Supplementary note: sequence edits to a helical minibinder against a winged helix-turn-helix domain

The most distinctive residue of the site is a tryptophan in a loop, directly after two consecutive arginines. It offers a broad aromatic face next to concentrated positive charge. The target is a winged helix-turn-helix domain-containing protein from Thermogemmatispora, and the sequence used may be one domain of it. Folds of this family commonly bind DNA. The binder is a 73-residue minibinder that meets the target with two helices. Every structure and every outcome described here is computed, and nothing has been measured.

Target sequence: MDEAQSSRILLRSDLSFDPALAILQRQDKTILLTAREAAVLRALLQSPRCWHSADALASRLKRRWPHINAHSIEQIIVGLRRKLGESGKHPTILLSRYGFGYGIFPQGPKAG

Starting binder sequence: NKGKGLSEEQEEEIREERAYIREARALVRFYARMLRDARRAGSSKEEVREIRDRLREWMQELREAKARLAALQ

Computed backbone of the complex, before any changes:
Amino acid sequence: MDEAQSSRILLRSDLSFDPALAILQRQDKTILLTAREAAVLRALLQSPRCWHSADALASRLKRRWPHINAHSIEQIIVGLRRKLGESGKHPTILLSRYGFGYGIFPQGPKAG
Amino acid sequence: NKGKGLSEEQEEEIREERAYIREARALVRFYARMLRDARRAGSSKEEVREIRDRLREWMQELREAKARLAALQ
């Protein structure tokens, strides 16, 4: 009903992302993202359900952070997974694929 | 006068930096309020420290964005 919060992006039934505030909301708990974590998550969500190499993500963020590189992205993904409540063994929304990179796959029917 | 090197790309950079400054300023205000509320609520020292670190981070982002904008003008 409160559509004023429609800027929030639902990632899982219990988890949403507010890109304007750089926070994740899990039910009543607010989880704070770093500026770089929020930027990576926003970049992934601009093209969800697609693979993004660490180099491509780094390139998109270089204007703000000129020294960011693929290693930085890998470290940011580790931090994001922890904050999303994902494990590296059984991720559900923030996935990695060797040779292709990272993708965000929100749980919710867009295509069915 | 575009003899100063202001291309469409440079104009886009200025717009992006101005938008980022607005974003960073809003986040500074948001985290400052969150910090005040957490202290009033007696939140744990670890929670308060995390909020303070995010606030300082966005204050730094704001300062750097303003510097980048000044360099573009």

The tryptophan is target Trp65, and its neighbors are target Arg63 and Arg64. The rest of the site is largely apolar: target Leu21, Ala22, Ile23 and Leu32, with Thr34 and Ala35 at one edge and Arg36 and Arg42 adding more positive charge. In the starting design, binder helix 1 places Glu16 and Glu23 in salt bridges with target Arg63 and Arg42, and sets Leu27, Phe30, Tyr31 and Met34 against the apolar strands. Binder helix 2 covers target Leu32, Thr34, Ala35 and Trp65 with Glu50, Ile51, Arg54, Glu57, Trp58 and Glu61. Binder Arg68 lies beside target Arg64, a pairing of like charges. Each trial below is compared with the working design, the best found up to that point.

Trial 1 makes one edit, Glu57 to Tyr in binder helix 2. Glu57 rests against target Thr34 and Ala35, and its side chain hydrogen-bonds to the backbone of Ala35. The edit is computed to be strongly unfavorable, and the working design is unchanged. The model gives no reliable placement for Tyr57, so its contacts cannot be read. A likely reason is that the bulkier ring cannot stand in for a compact, charged carboxylate here.

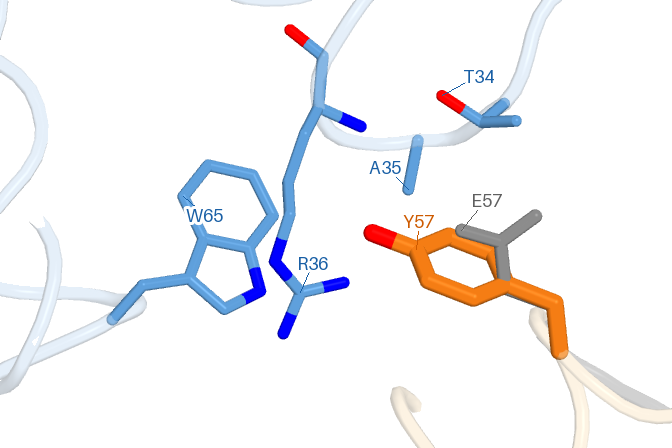
Close-up of Glu57 to Tyr, laid onto the earlier design's pose, near target Thr34, Ala35, Arg36 and Trp65, with the old side chain gray, the new one orange and the target's residues blue. Throughout, dashed lines are the polar contacts of just the one model drawn; the text goes by what most predictions agree on, which may be fewer bonds.

Trial 2 combines Glu17 to Asp in binder helix 1 with Ser43 to Lys in the loop between the helices. Glu17 makes only marginal contact with target Arg63, and Ser43 has no lasting contact with the target. Together the edits are computed to be favorable, and both are carried into the working design. Asp17 now forms a salt bridge with target Arg63, and binder Glu13 comes to rest on the same arginine, while Phe30 loses its contact with target Ile23. Lys43 still touches nothing consistently. The new charge pairing is a plausible source of the gain, though the pair of edits was not separated.

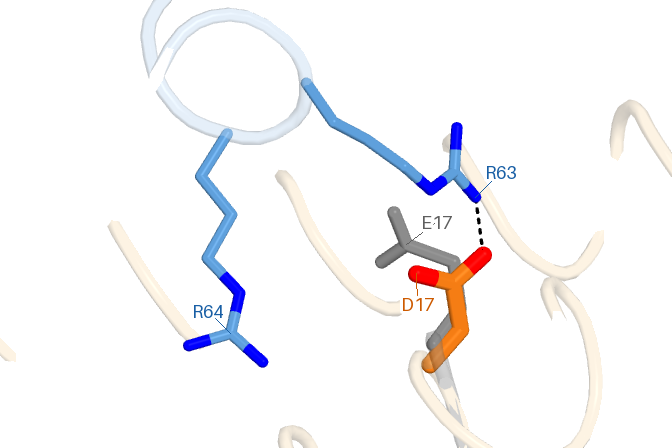
Close-up of Glu17 to Asp, near target Arg63 and Arg64.

Trial 3 returns to that position with Asp17 to Leu, replacing the side chain that pairs with target Arg63. The edit is computed to be strongly unfavorable, and Asp17 stays. Leu17 finds no lasting contact. Binder Glu16 takes up a salt bridge with target Arg63, but Arg68 moves off target Arg64. The inference is that an apolar side chain wastes a position facing positive charge, and that the neighboring glutamate does not make up for it.

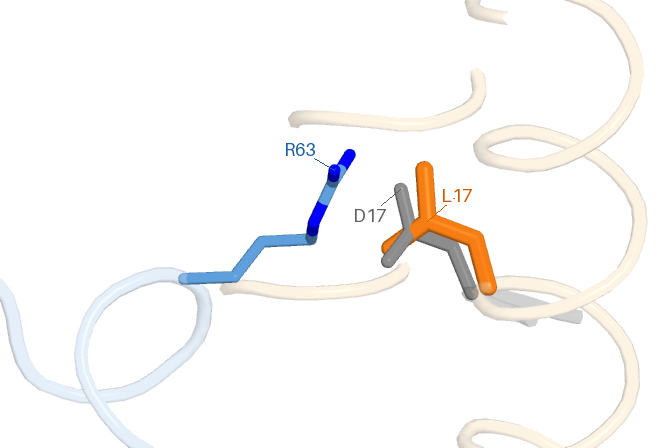
Close-up of Asp17 to Leu, near target Arg63.

Trial 4 tests Leu27 to Gln in binder helix 1, where the leucine lies against target Leu21. The edit is expected to hurt, and Leu27 is retained. Gln27 does hydrogen-bond to the backbone of target Leu21, but binder Tyr31 loses its own hydrogen bonds to the backbone of target Leu21 and Ala22. A polar amide probably suits this apolar patch less well than leucine does.

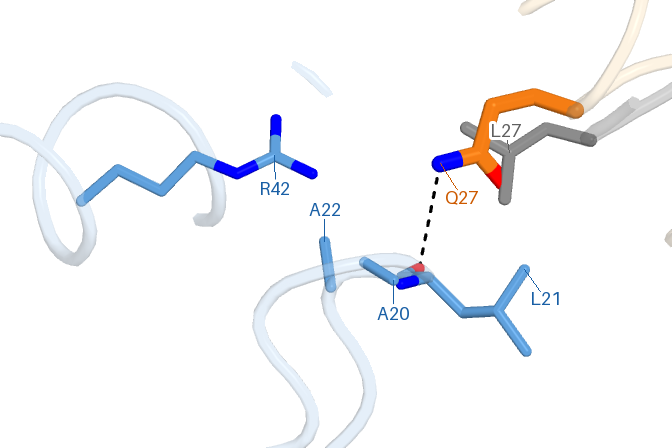
Close-up of Leu27 to Gln, near target Ala20, Leu21, Ala22 and Arg42.

Trial 5 joins Glu16 to Arg in binder helix 1 with Glu61 to Trp in binder helix 2. In the working design Glu16 only grazes target Arg63 and Arg64, whereas Glu61 lies against target Ala35 and Trp65 and hydrogen-bonds to Trp65. The combination is computed to be unfavorable, and neither edit is kept. Arg16 has no steady contact, and Trp61 leaves its old partners for target Arg64. Binder Trp58 gains target Ala22, but the salt bridge from binder Glu23 to target Arg42 disappears. Exchanging two acids for a base and a neutral ring beside so many arginines is a likely cost, although the share of each edit is unknown.

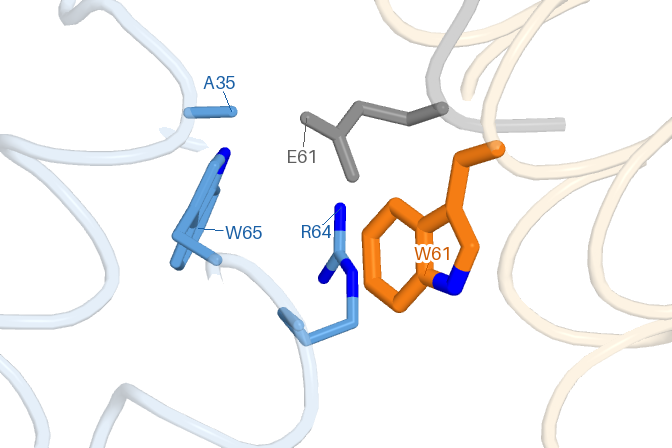
Close-up of Glu61 to Trp, near target Ala35, Arg64 and Trp65.

Trial 6 pairs Glu13 to Trp in binder helix 1 with Glu50 to Phe in binder helix 2. Glu13 rests on target Arg63, and Glu50 on target Leu32. The pair is computed to be strongly unfavorable, so both glutamates remain. Neither new side chain is placed reliably, so the contacts explain nothing and neither edit can be blamed alone.

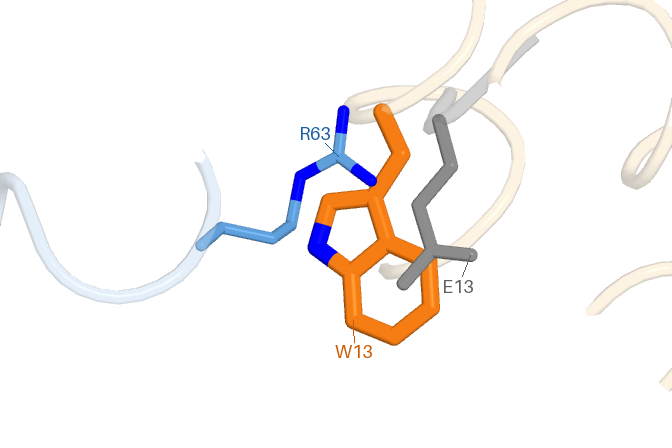
Close-up of Glu13 to Trp, near target Arg63.

Trial 7 makes the edit Asp17 to Ser, again at the residue in a salt bridge with target Arg63. It is expected to hurt, though less severely than leucine at the same position, and Asp17 stays. Ser17 has no steady contact with the target, and binder Glu16 once more picks up the salt bridge to Arg63. Serine is polar but uncharged, which suggests that the negative charge itself matters at this position.

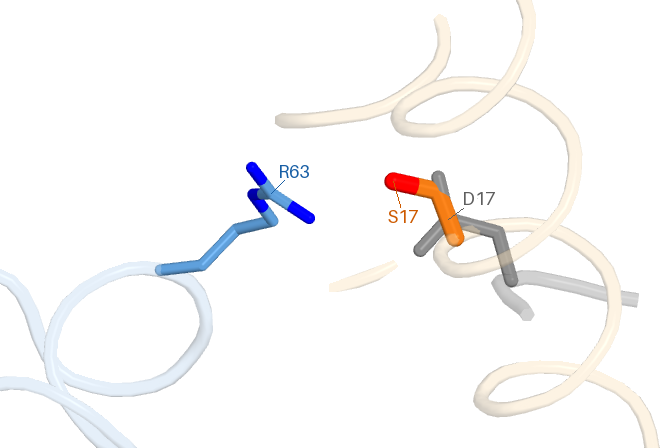
Close-up of Asp17 to Ser, near target Arg63.

Trial 8 combines Leu27 to Met in binder helix 1 with Arg68 to Lys in binder helix 2. Leu27 covers target Leu21. Arg68 lies against target Arg64, with its charge close to both Arg63 and Arg64. The pair is computed to be strongly unfavorable, and the working design stands. Met27 still covers Leu21, and Lys68 keeps its charge near Arg64 without resting on it. Elsewhere, Asp17 gives up its salt bridge with target Arg63 to Glu16, and Tyr31 loses its backbone hydrogen bonds. Such conservative changes do not clearly account for so large a loss, and the two were not tested apart.

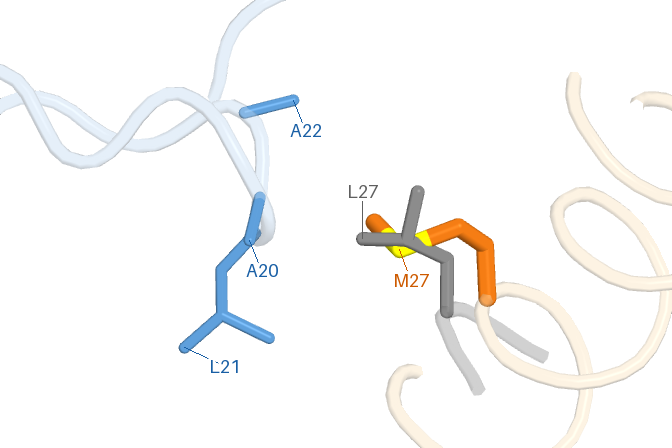
Close-up of Leu27 to Met, near target Ala20, Leu21 and Ala22.

Trial 9 removes a single hydroxyl with Tyr31 to Phe in binder helix 1. Tyr31 lies against target Leu32, and its side chain hydrogen-bonds to the backbone of target Leu21 and Ala22. The edit is computed to be favorable, and Phe31 joins the working design. It keeps the contact with Leu32 and gives up both hydrogen bonds, while binder Arg68 no longer crowds the charge of target Arg64. A purely apolar ring probably suits this greasy surface well enough to outweigh the lost polar contacts.

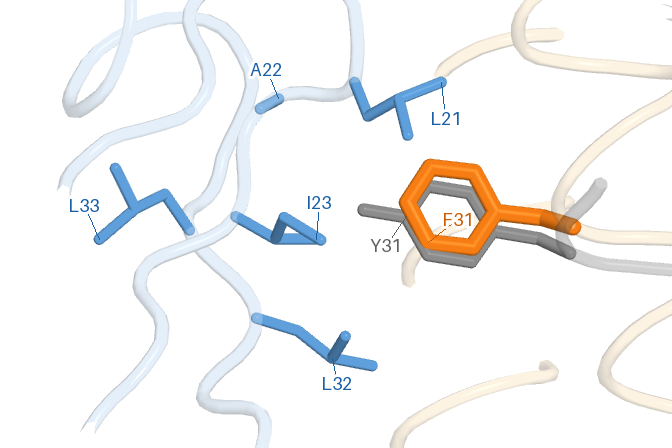
Close-up of Tyr31 to Phe, near target Leu21, Ala22, Ile23, Leu32 and Leu33.

Trial 10 goes back to binder helix 2 with Glu57 to Arg. The glutamate still touches target Thr34 and Ala35 and hydrogen-bonds to the backbone of Ala35. The edit is computed to be strongly unfavorable, and Glu57 remains. As with tyrosine at this position, the model offers no dependable placement. Both replacements remove the acid, and arginine also adds positive charge to a site already rich in it, which is a likely reason for the loss.

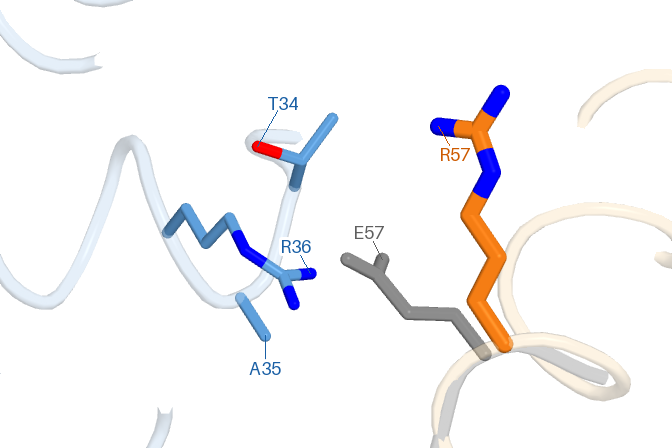
Close-up of Glu57 to Arg, laid onto the earlier design's pose, near target Thr34, Ala35 and Arg36.

Trial 11 joins Phe30 to Tyr in binder helix 1 with Glu50 to Arg in binder helix 2. Phe30 covers target Leu21, and Glu50 lies against target Leu32. Together they are computed to be strongly unfavorable, and neither is adopted. Tyr30 still covers Leu21, but Arg50 has only a faint contact with Leu32. Added positive charge at position 50 may contribute, but the added hydroxyl at position 30 cannot be ruled out.

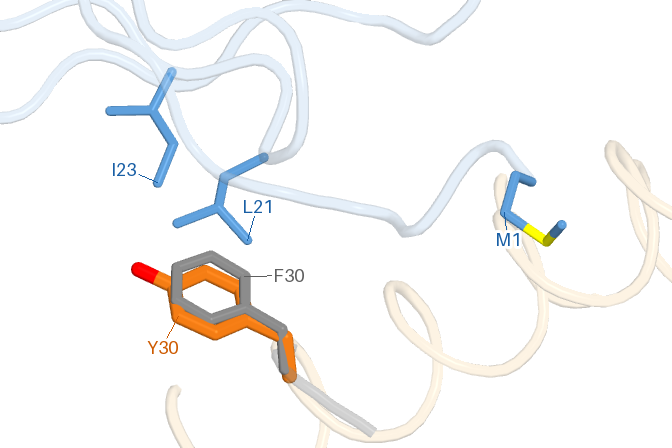
Close-up of Phe30 to Tyr, near target Met1, Leu21 and Ile23.

Trial 12 makes two edits in binder helix 1, Glu16 to Asp and Met34 to Trp. Glu16 has a slight contact with target Arg63, and Met34 lies against target Leu32. The pair is expected to hurt, and the working design is unchanged. Yet Asp16 forms salt bridges with target Arg63 and Arg64, and Trp34 reaches Thr30 as well as Leu32. The contacts look richer and do not explain the result.

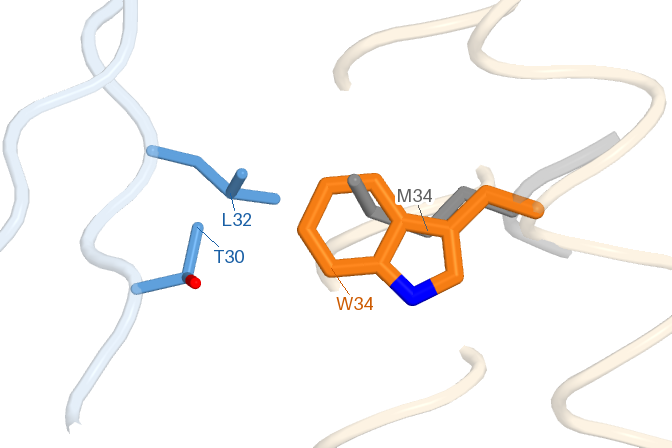
Close-up of Met34 to Trp, near target Thr30 and Leu32.

Trial 13 changes two arginines of binder helix 2, Arg54 to Met and Arg68 to Tyr. Arg54 spans target Leu32 and Thr34, and the side chain of Arg68 hydrogen-bonds to the backbone of target Arg64. The pair is computed to be strongly unfavorable, and both arginines stay. Neither new residue has a trustworthy placement, so the cause and the share of each edit remain open.

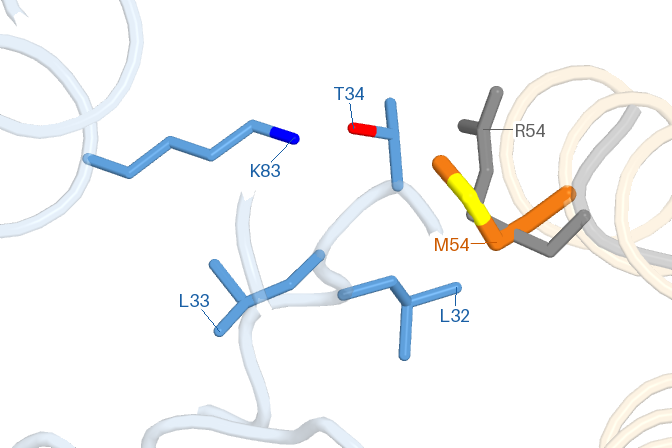
Close-up of Arg54 to Met, near target Leu32, Leu33, Thr34 and Lys83.

Trial 14 combines Glu13 to Tyr in binder helix 1 with Leu55 to Val in binder helix 2. Glu13 rests on target Arg63, while Leu55 has no steady contact with the target. The pair is computed to be favorable, and both edits enter the working design. Tyr13 also rests on Arg63, and binder Phe31 now reaches target Ile23 as well. Arg68 exchanges its backbone hydrogen bond for a like-charge approach to target Arg64. An aromatic ring can interact well with arginine, which may help, but Val55 was never tested separately.

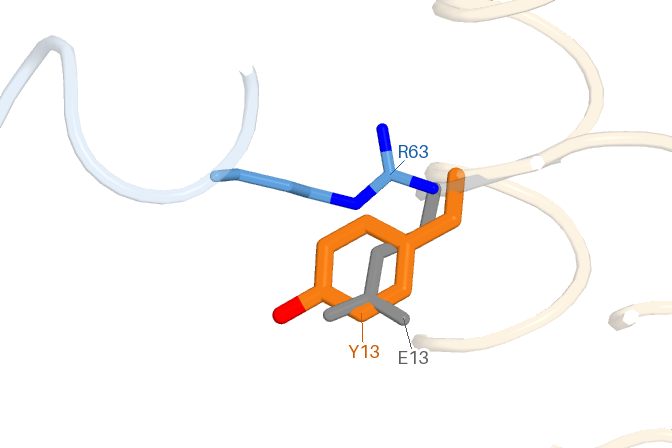
Close-up of Glu13 to Tyr, near target Arg63.

Trial 15 pairs Glu16 to Gln in binder helix 1 with Arg54 to Glu in binder helix 2. Glu16 now holds a salt bridge with target Arg63, and Arg54 covers target Leu32 and Thr34. The pair is expected to hurt, and neither edit is kept. Gln16 has only a weak contact with Arg63, and Glu54 keeps Leu32 but loses Thr34. Binder Met34 and Glu50 also come away from Leu32. Losing the charge at position 16 is one plausible cost, with the effect at position 54 unresolved.

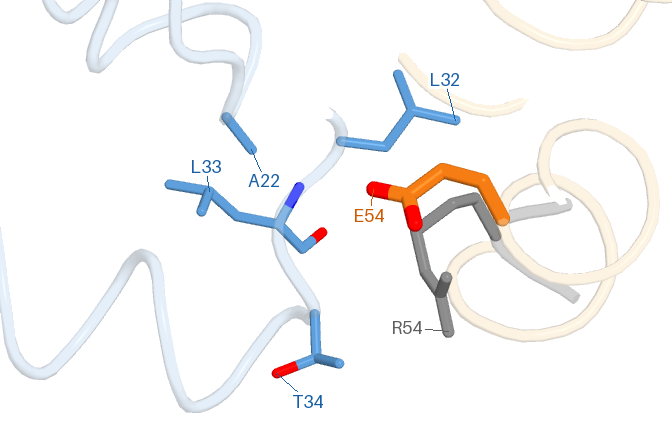
Close-up of Arg54 to Glu, near target Ala22, Leu32, Leu33 and Thr34.

Trial 16 joins Glu61 to Phe with Leu72 to Val, both in binder helix 2. Glu61 lies against target Ala35 and Trp65, hydrogen-bonds to Trp65 and forms a salt bridge with target Arg36. Leu72 just reaches target Arg63. The pair is computed to be strongly unfavorable, and both original residues stay. Phe61 still covers Ala35 and Trp65 but has no polar link to Trp65 or charge pairing with Arg36, and Val72 has no steady contact. Binder Glu23 gains a salt bridge with target Arg64, which evidently does not compensate. Loss of the acid at position 61 is the likelier cause, though not an isolated one.

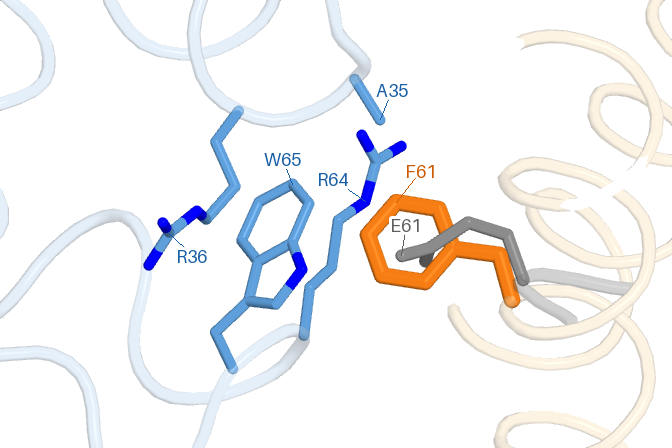
Close-up of Glu61 to Phe, near target Ala35, Arg36, Arg64 and Trp65.

The best design overall is therefore the one reached in trial 14. It carries Tyr13, Asp17, Phe31, Lys43 and Val55, and is predicted to be a large improvement on the starting design.

Final binder sequence: NKGKGLSEEQEEYIREDRAYIREARALVRFFARMLRDARRAGKSKEEVREIRDRVREWMQELREAKARLAALQ

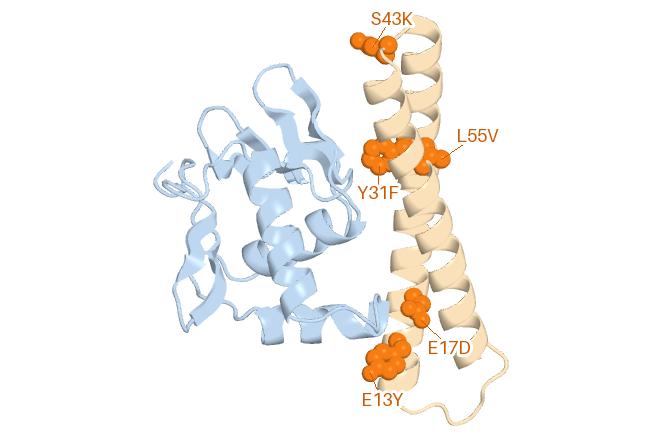
The whole final complex, with the target pale blue, the binder pale orange and the side chains that differ from the start shown as orange spheres.

Taken together, the predictions favor a binder that answers this target's arginines with acids and its strands with apolar side chains. On binder helix 1, Glu16 and Asp17 both pair with target Arg63 in the final model, and Glu23 pairs with Arg42. Position 17 has the clearest support, since leucine and serine each fail there as single edits. Tyr13 is a promising partner for Arg63, with the caveat that it arrived alongside Val55.

The apolar center calls for Leu27, Phe30, Phe31 and Met34 against target Leu21, Ile23 and Leu32. Single edits support leucine over glutamine at position 27 and phenylalanine over tyrosine at position 31. The evidence at positions 30 and 34 comes only from paired edits.

On binder helix 2, Glu57 is best left alone, because tyrosine and arginine are each strongly disfavored there. Glu61 links target Trp65 and Arg36, and both aromatic replacements fare poorly, though always with a second edit. Glu50, Ile51, Arg54 and Trp58 complete the cover over Leu32, Thr34 and Ala35. Changes at 50 and 54 appear only in losing pairs, and 51 and 58 were never varied. Arg68 remains an open question: it sits near like charge, yet the lysine and tyrosine versions both belong to losing pairs.

The predictions advise against removing acids that face the arginines, adding positive charge beside them, or placing polar groups against the leucines. They also caution that a new contact is not enough by itself, since several losing variants gained one.